A site made of β-strands and loops poses a double chemical problem: its exposed backbone needs hydrogen-bond partners, while its aromatic and aliphatic side chains need cover from water. The target here, a transferase from Fibrobacter sp. UWB4 (possibly one domain of it), presented such a surface to an 88-residue minibinder. All structures and changes in binding were computed, not measured.

Target sequence: MRINPSMDINVGKHVWIGHDVKVLKGANVGNNSIVATGAIVTKNDYPSNVIIGGVGKILKENIDWCPQRI

Starting binder: DEAEEIAEIIVASIEAGAGESPERRVRVVIKINDDDTVTITVGGRSVTMSFPNPKEKREQIFRFLRRKFKRIRITKDGNIEFIIVKDN

A model of the two together, with the target as the first chain:
């Protein structure tokens, strides 16, 4: 059996992941991004600062998110 | 339709934050800023992003959001606010 390195999953720092997300092999999620609830993150190199939703879809780019201070 | 696309992106942000929050009641605040940015606060997190002319589309965005969320209102400050109650 061969292991294919291109099938690794990498999730960057400061990534906000919703519920019921499926991250498929070969998906690389850039830093500072949001993965919407129910998203299926298909094989791709997703850039930083995006919202990923649906089936491998980039819904919005150039977003900025942070924890809200209380 | 531009307002619908904006609303769908806002919904995606809200659902991510509500799903991540441990609370069953999650307060949502959507602020349309003077610099054509929109800030969505949900589940103790805020996301800011730019849209074309969001102030002009506030009422249309509100109408689309009202179809998905209950007890949604526009405050005196022009914010769109509501509470999500998560079912089991």
């Amino acid at each position: 059996m061969r292991i294919n390195p291109s099938m690794d999953i990498n999730v960057g720092k400061h990534v906000w992941i919703g519920h019921d997300v499926k991250v498929l092999k070969g998906a690389n999620v850039g830093n500072n991004s949001i993965v919407a609830t129910g998203a299926i993150v298909t094989k791709n190199d997703y850039p930083s600062n995006v919202i990923i939703g649906g089936v491998g879809k980039i819904l919005k780019e150039n977003i900025d998110w942070c924890p809200q201070r209380i | 339709d531009e307002a619908e696309e904006i609303a769908e992106i806002i919904v995606a942000s809200i659902e991510a934050g509500a799903g991540e929050s441990p609370e069953r009641r999650v307060r949502v605040v959507i602020k349309i800023n003077d610099d054509d940015t929109v800030t969505i606060t949900v589940g103790g997190r805020s996301v800011t992003m730019s849209f074309p002319n969001p102030k002009e589309k506030r009422e249309q965005i509100f109408r689309f959001l009202r179809r998905k969320f209950k007890r949604i209102r526009i405050t005196k400050d022009g914010n769109i606010e509501f509470i999500i109650v998560k079912d089991n």

At the outset, the binder's third strand paired with the backbone of target Asp64 and Cys66, while its first helix lay against target Trp16, His19, Thr37, Leu59 and Lys60. Each step mutated the best design so far, called the parent.

The first step, R45V, replaced a third-strand arginine that rested on target Trp16 and Trp65. Were it adopted, the prediction ran, the target would be held far more weakly, so the parent stayed. No reliable pose emerged. A short, branched valine perhaps could not reach across the indole rings.

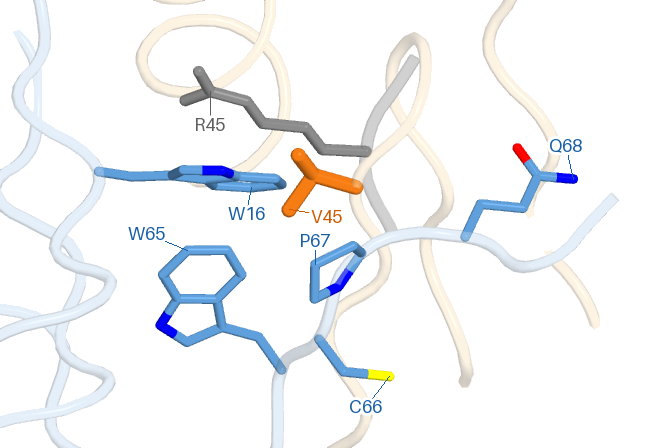
R45V beside target Trp16 and Trp65, with the old side chain gray, the new one orange and target residues blue. Each close-up shows one of several predicted models, with close polar atoms joined by dashes; the description keeps to bonds found in a majority of the models.

T48K altered a threonine on the same strand whose backbone bonded to that of target Asp64. On assessment, the variant was predicted to perform like the parent and was set aside. Lysine kept the bond, which involved no side-chain atoms.

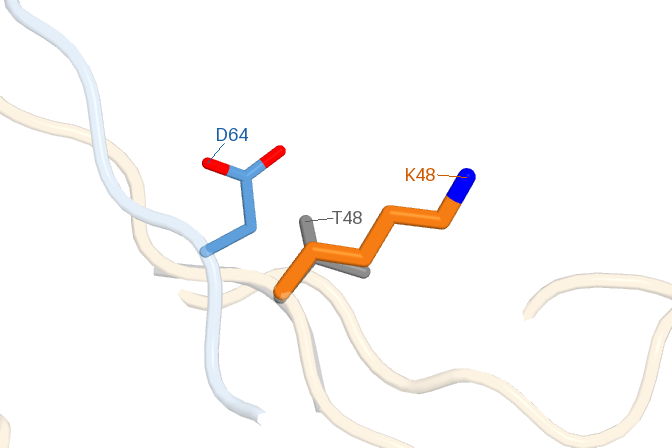
T48K beside target Asp64.

E15Y changed a first-helix glutamate joined to target Thr37 by a backbone hydrogen bond. In simulations of the complex, the variant was predicted to bind less favorably than the parent and was dropped. It had no dependable pose, leaving open whether added bulk or lost charge was responsible.

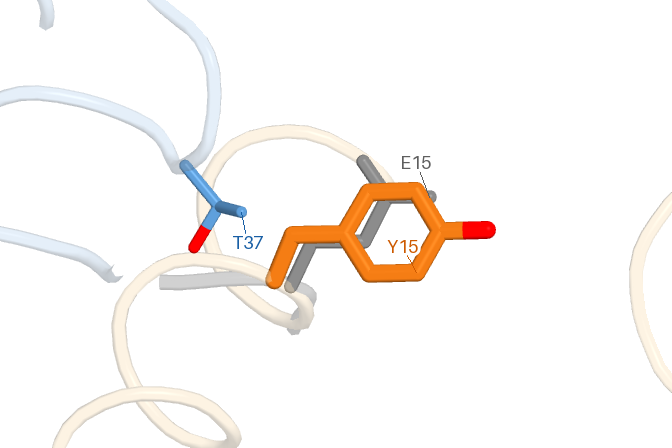
E15Y beside target Thr37.

Farther along that helix, E20N replaced a glutamate that only grazed target Trp16, Ile17 and His19. With this mutation adopted, the target was expected to be held more tightly, and the variant became the parent. Asn20 hydrogen-bonded to the backbone of target Ile17. The shorter, neutral amide, able to donate as well as accept, probably suited that backbone better than a carboxylate.

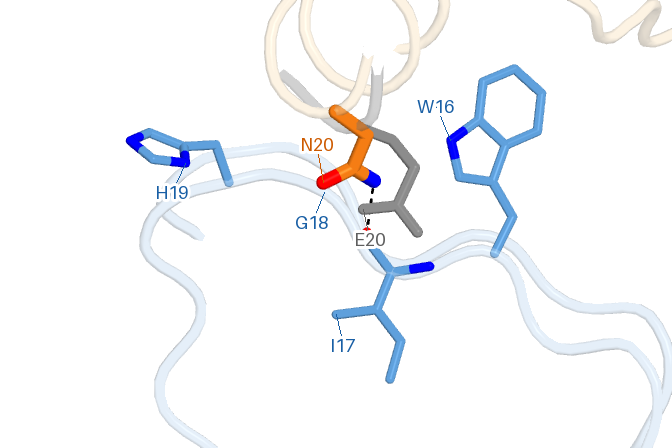
E20N with target Trp16, Ile17, Gly18 and His19.

T48K was then tried on the new parent, where Thr48 still paired with target Asp64. Its predicted performance matched the parent's, and threonine stayed. The backbone bond again survived.

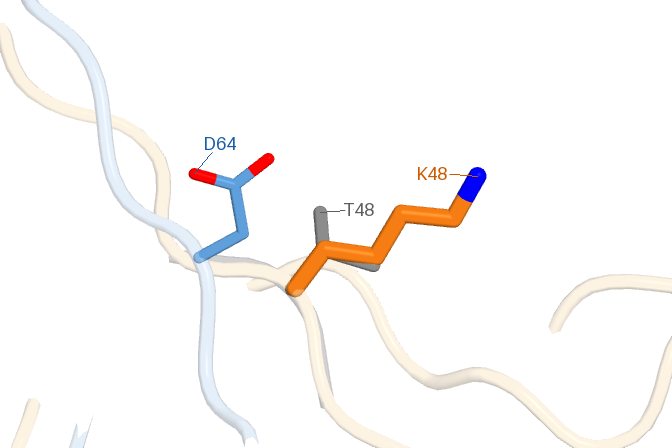
T48K at the fifth step, beside target Asp64.

The next step combined A12Y, G17M, G44L and R45L. In the helix, Ala12 had brushed target Ala36 and Leu59, and Gly17 target Trp16. Loop residue Gly44 had paired with the backbone of target Gln68, and Arg45 had lain on target Trp16 and Trp65. The simulated variant was predicted to bind far less favorably than the parent and was discarded. No credible pose was found; crowding at the formerly small positions was plausible, but no individual mutation could be blamed.

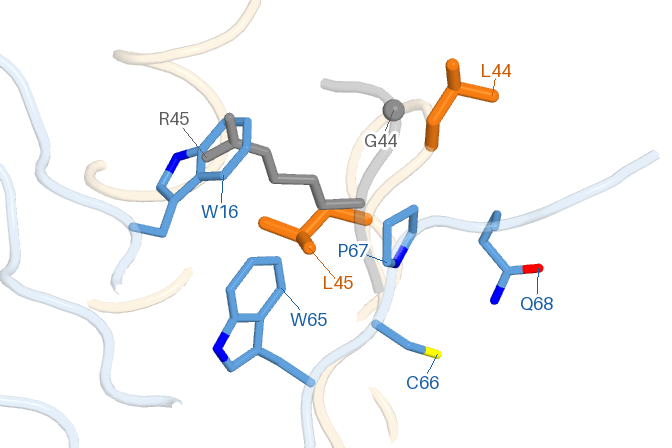
R45L and G44L with target Trp16, Trp65 and Gln68.

R45E reversed the charge of the residue lying on target Trp16 and Trp65. If it were adopted, the target was predicted to be held about as tightly, and arginine stayed. Glu45 hydrogen-bonded to target His14 and Trp16, and binder Asn20 settled against that tryptophan. However, binder Val47 left the ring, and the backbone bonds from binder Glu15 to target Thr37 and from binder Gly44 to target Gln68 disappeared. Gains and losses apparently cancelled, suggesting that positive charge was dispensable here.

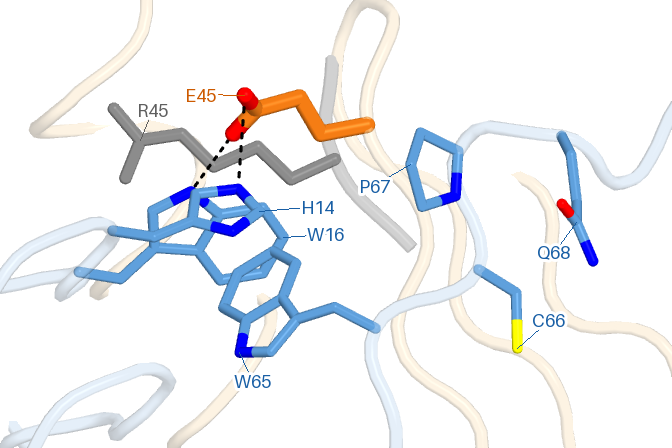
R45E with target His14, Trp16 and Trp65.

S13V replaced a helix serine at the fringe of target Trp16 and Ile51. When assessed, the variant outperformed the parent in predicted binding and succeeded it. Valine still touched those residues only lightly, while binder Asn20 gained a hydrogen bond to target Trp16 and binder Val42 lost its packing there. A nonpolar group may have suited these nonpolar neighbors, though its own contacts did not explain the gain.

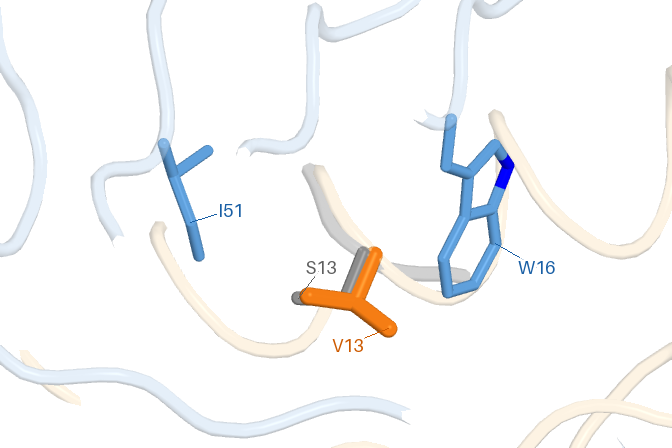
S13V with target Trp16 and Ile51.

E15V, A16K, M49Q and S50F came together. Binder Glu15 and Ser50 had made backbone hydrogen bonds to target Thr37 and Lys60, respectively. Ala16 had rested on target Trp16, and third-strand Met49 on target Ile51, Lys60 and Ile63. In simulations, the variant's computed binding was far less favorable than the parent's, and it was rejected. Its placement was uncertain. Polar groups at positions 16 and 49 may have been costly to bury, but their effects were not isolated.

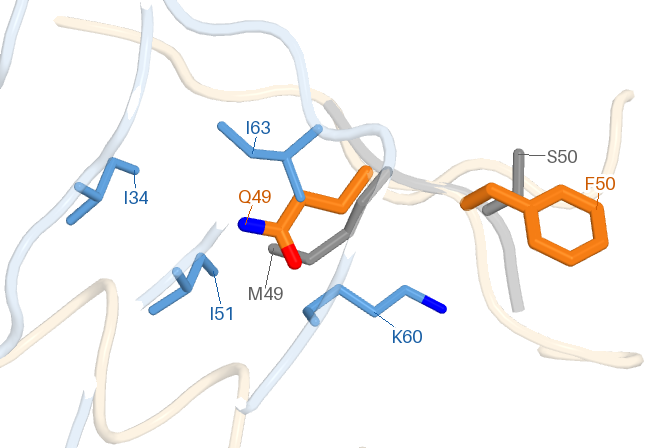
M49Q and S50F, laid onto the earlier design's pose, with target Ile34, Ile51, Lys60 and Ile63.

M49L changed only the methionine lying against target Ile51, Lys60 and Ile63. Were leucine adopted, the modelled hold on the target would be far weaker, so methionine remained. Leucine touched the same residues, and target Trp16 even gained a backbone hydrogen bond from binder Ala16 and packing from binder Val42. The contacts therefore did not explain the loss. Possibly the flexible, unbranched methionine fitted a contour that leucine could not follow.

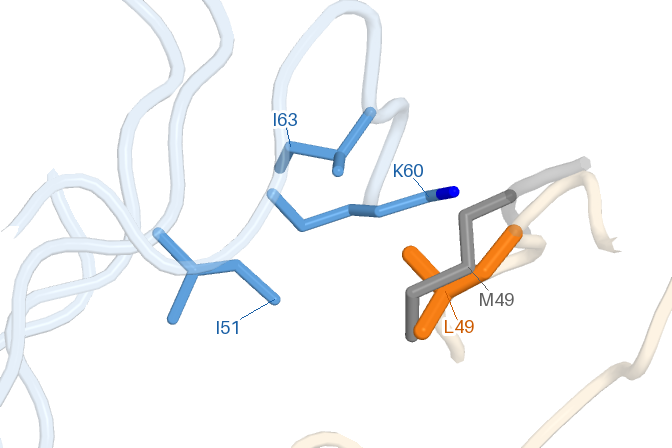
M49L with target Ile51, Lys60 and Ile63.

S46T added a methyl group to a third-strand serine paired with the backbone of target Cys66. Assessment put its predicted binding level with the parent's, and it was not kept. The pairing persisted, and the methyl apparently added nothing useful.

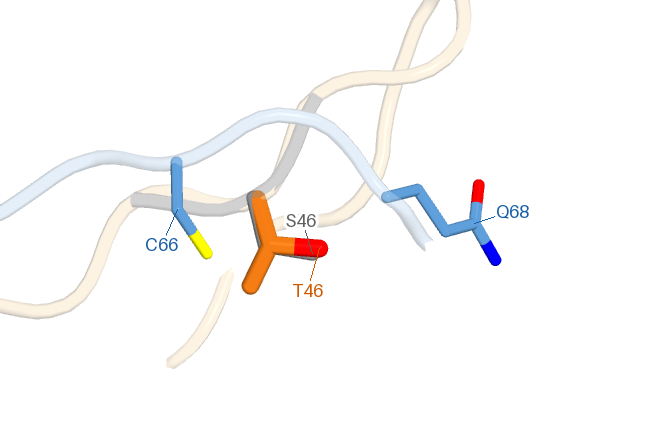
S46T with target Cys66 and Gln68.

G44D placed a carboxylate on the loop residue paired with target Gln68. In the simulated complex, the variant was predicted to bind about as favorably as the parent, which stayed. Aspartate preserved the backbone bond, suggesting that the loop did not require glycine.

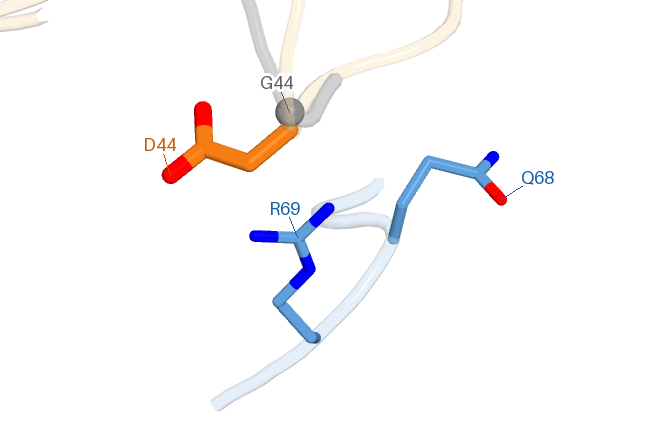
G44D with target Gln68 and Arg69.

V13Q, G19T, R45Q and V47G formed the next step. Val13 had skimmed target Trp16 and Ile51, and Gly19 had made a backbone hydrogen bond to target His19. Arg45 had covered target Trp16 and Trp65, and Val47 target Ile34 and Trp65. If this set were adopted, the target was expected to be held far more weakly, and the parent stood. No trustworthy pose resulted. Losing valine's packing and strand preference was one possible cause, inseparable from the other changes.

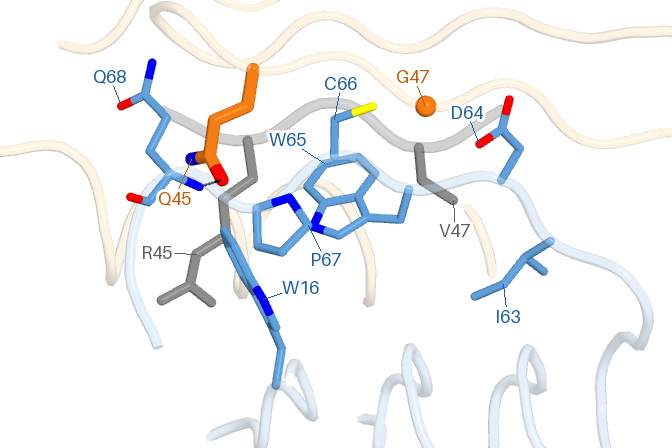
R45Q and V47G with target Trp16, Ile63 and Trp65.

F51L replaced a loop phenylalanine that leaned on target Lys60. The variant was assessed as similar to the parent in predicted binding and was passed over. Leucine scarcely reached the lysine, and binder Met49 lost its packing against target Ile51, so those contacts seemed to matter little.

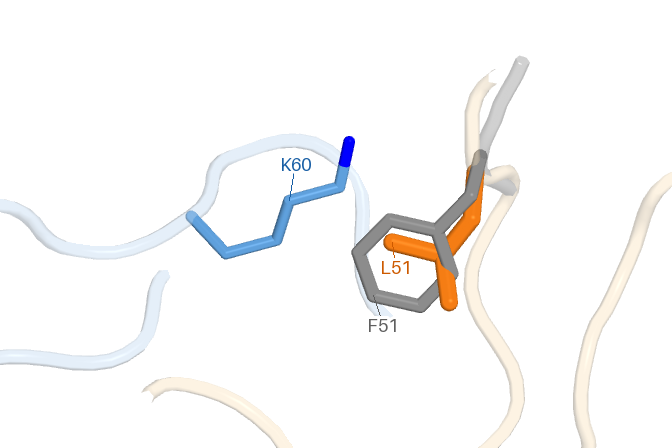
F51L beside target Lys60.

G19A, I32F, G44N and R45E were introduced together. Binder Gly19 and Gly44 had made backbone hydrogen bonds to target His19 and Gln68, respectively. Arg45 had rested on target Trp16 and Trp65, while Ile32, in the binder's first strand, had no lasting target contact. In simulations, the variant was predicted to bind more favorably and became the parent.

Ala19 now nestled against target Gly18 and His19, and Glu45 hydrogen-bonded to target His14 while lying on Trp16. Asn44 merely brushed target Pro67, and Phe32 found no steady partner. Binder Ala12, Val13 and Glu15 gained packing against target Ala36, Ile34 and Thr37, respectively, although Asn20 lost its hydrogen bond to target Trp16 and Val47 its contact with target Ile34. Closer seating of the helix may have supplied the gain. No single mutation could be credited, and R45E alone had been neutral in an earlier parent.

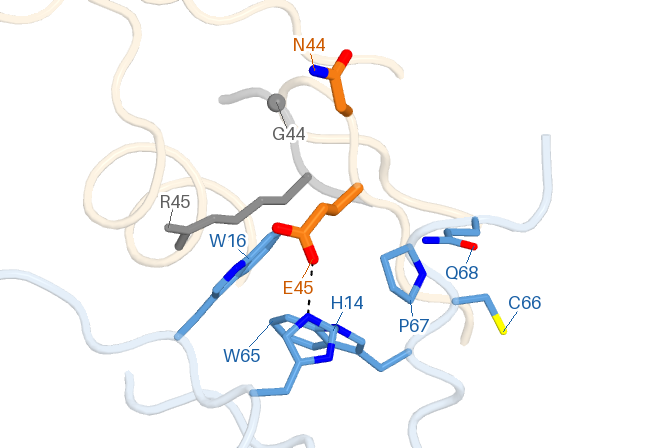
R45E and G44N with target His14, Trp16, Trp65, Pro67 and Gln68.

E59D shortened a glutamate in the binder's second helix that had no persistent target contact. With aspartate adopted, the predicted hold would be about equally tight, so the parent was retained. The new residue likewise made no stable contact, which probably explained the indifference.

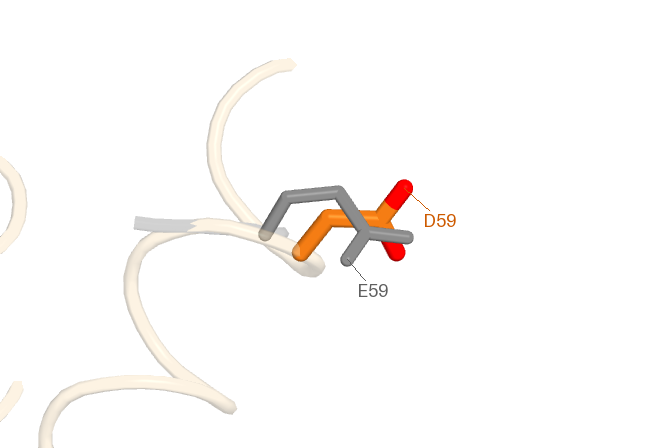
E59D, with no target residue near enough to be drawn.

T48V exchanged hydroxyl for methyl on the residue paired with target Asp64. On assessment, the binder was predicted to perform like the parent, and the mutation was left out. Valine preserved the pairing, as lysine had, suggesting that this position worked through its backbone.

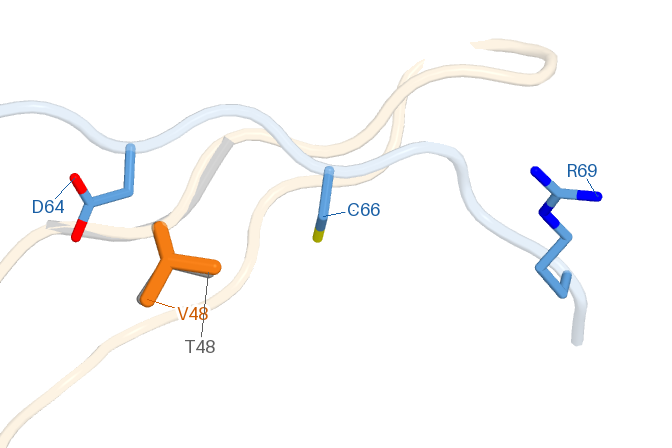
T48V with target Asp64, Cys66 and Arg69.

The best design was thus the product of the fifteenth step, carrying S13V, G19A, E20N, I32F, G44N and R45E. It was predicted to bind far better than the starting design, and its interface was modelled with confidence.

Final binder: DEAEEIAEIIVAVIEAGAANSPERRVRVVIKFNDDDTVTITVGNESVTMSFPNPKEKREQIFRFLRRKFKRIRITKDGNIEFIIVKDN

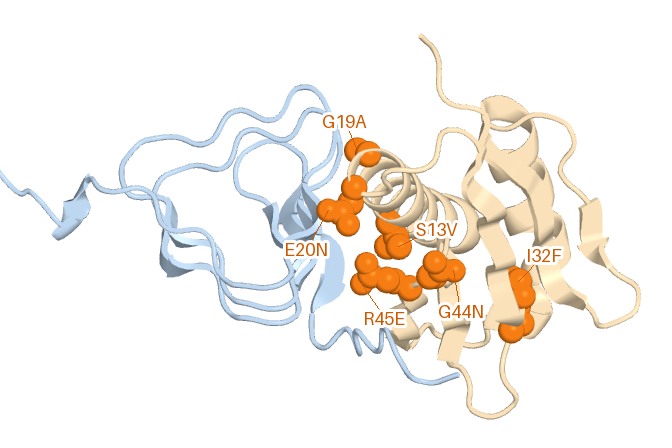
The whole final complex, with the target pale blue, the binder pale orange and side chains that differ from the start as orange spheres.

The predictions favored a binder that combined backbone pairing with a closely seated helix. Binder positions 46, 48 and 50 made backbone hydrogen bonds to target Cys66, Asp64 and Lys60, and the substitutions tried at 46 and 48 made little difference. Between them, hydrophobic Val47 covered target Ile63 and Trp65, and Met49 covered target Ile51, Lys60 and Ile63, with methionine strongly preferred to leucine. Along the helix, the favored design had compact side chains: alanine at 12, 16 and 19, valine rather than serine at 13, and asparagine rather than glutamate at 20. Target Trp16 was the hub, surrounded by binder Ala16, Asn20, Val42 and position 45, where arginine or glutamate offered reach and a polar tip. The predictions argued against valine at 45, leucine at 49 and tyrosine at 15. Less certainly, since these changes came only in combinations, they also discouraged large side chains at the helix's small contact positions and removal of the side chain at 47.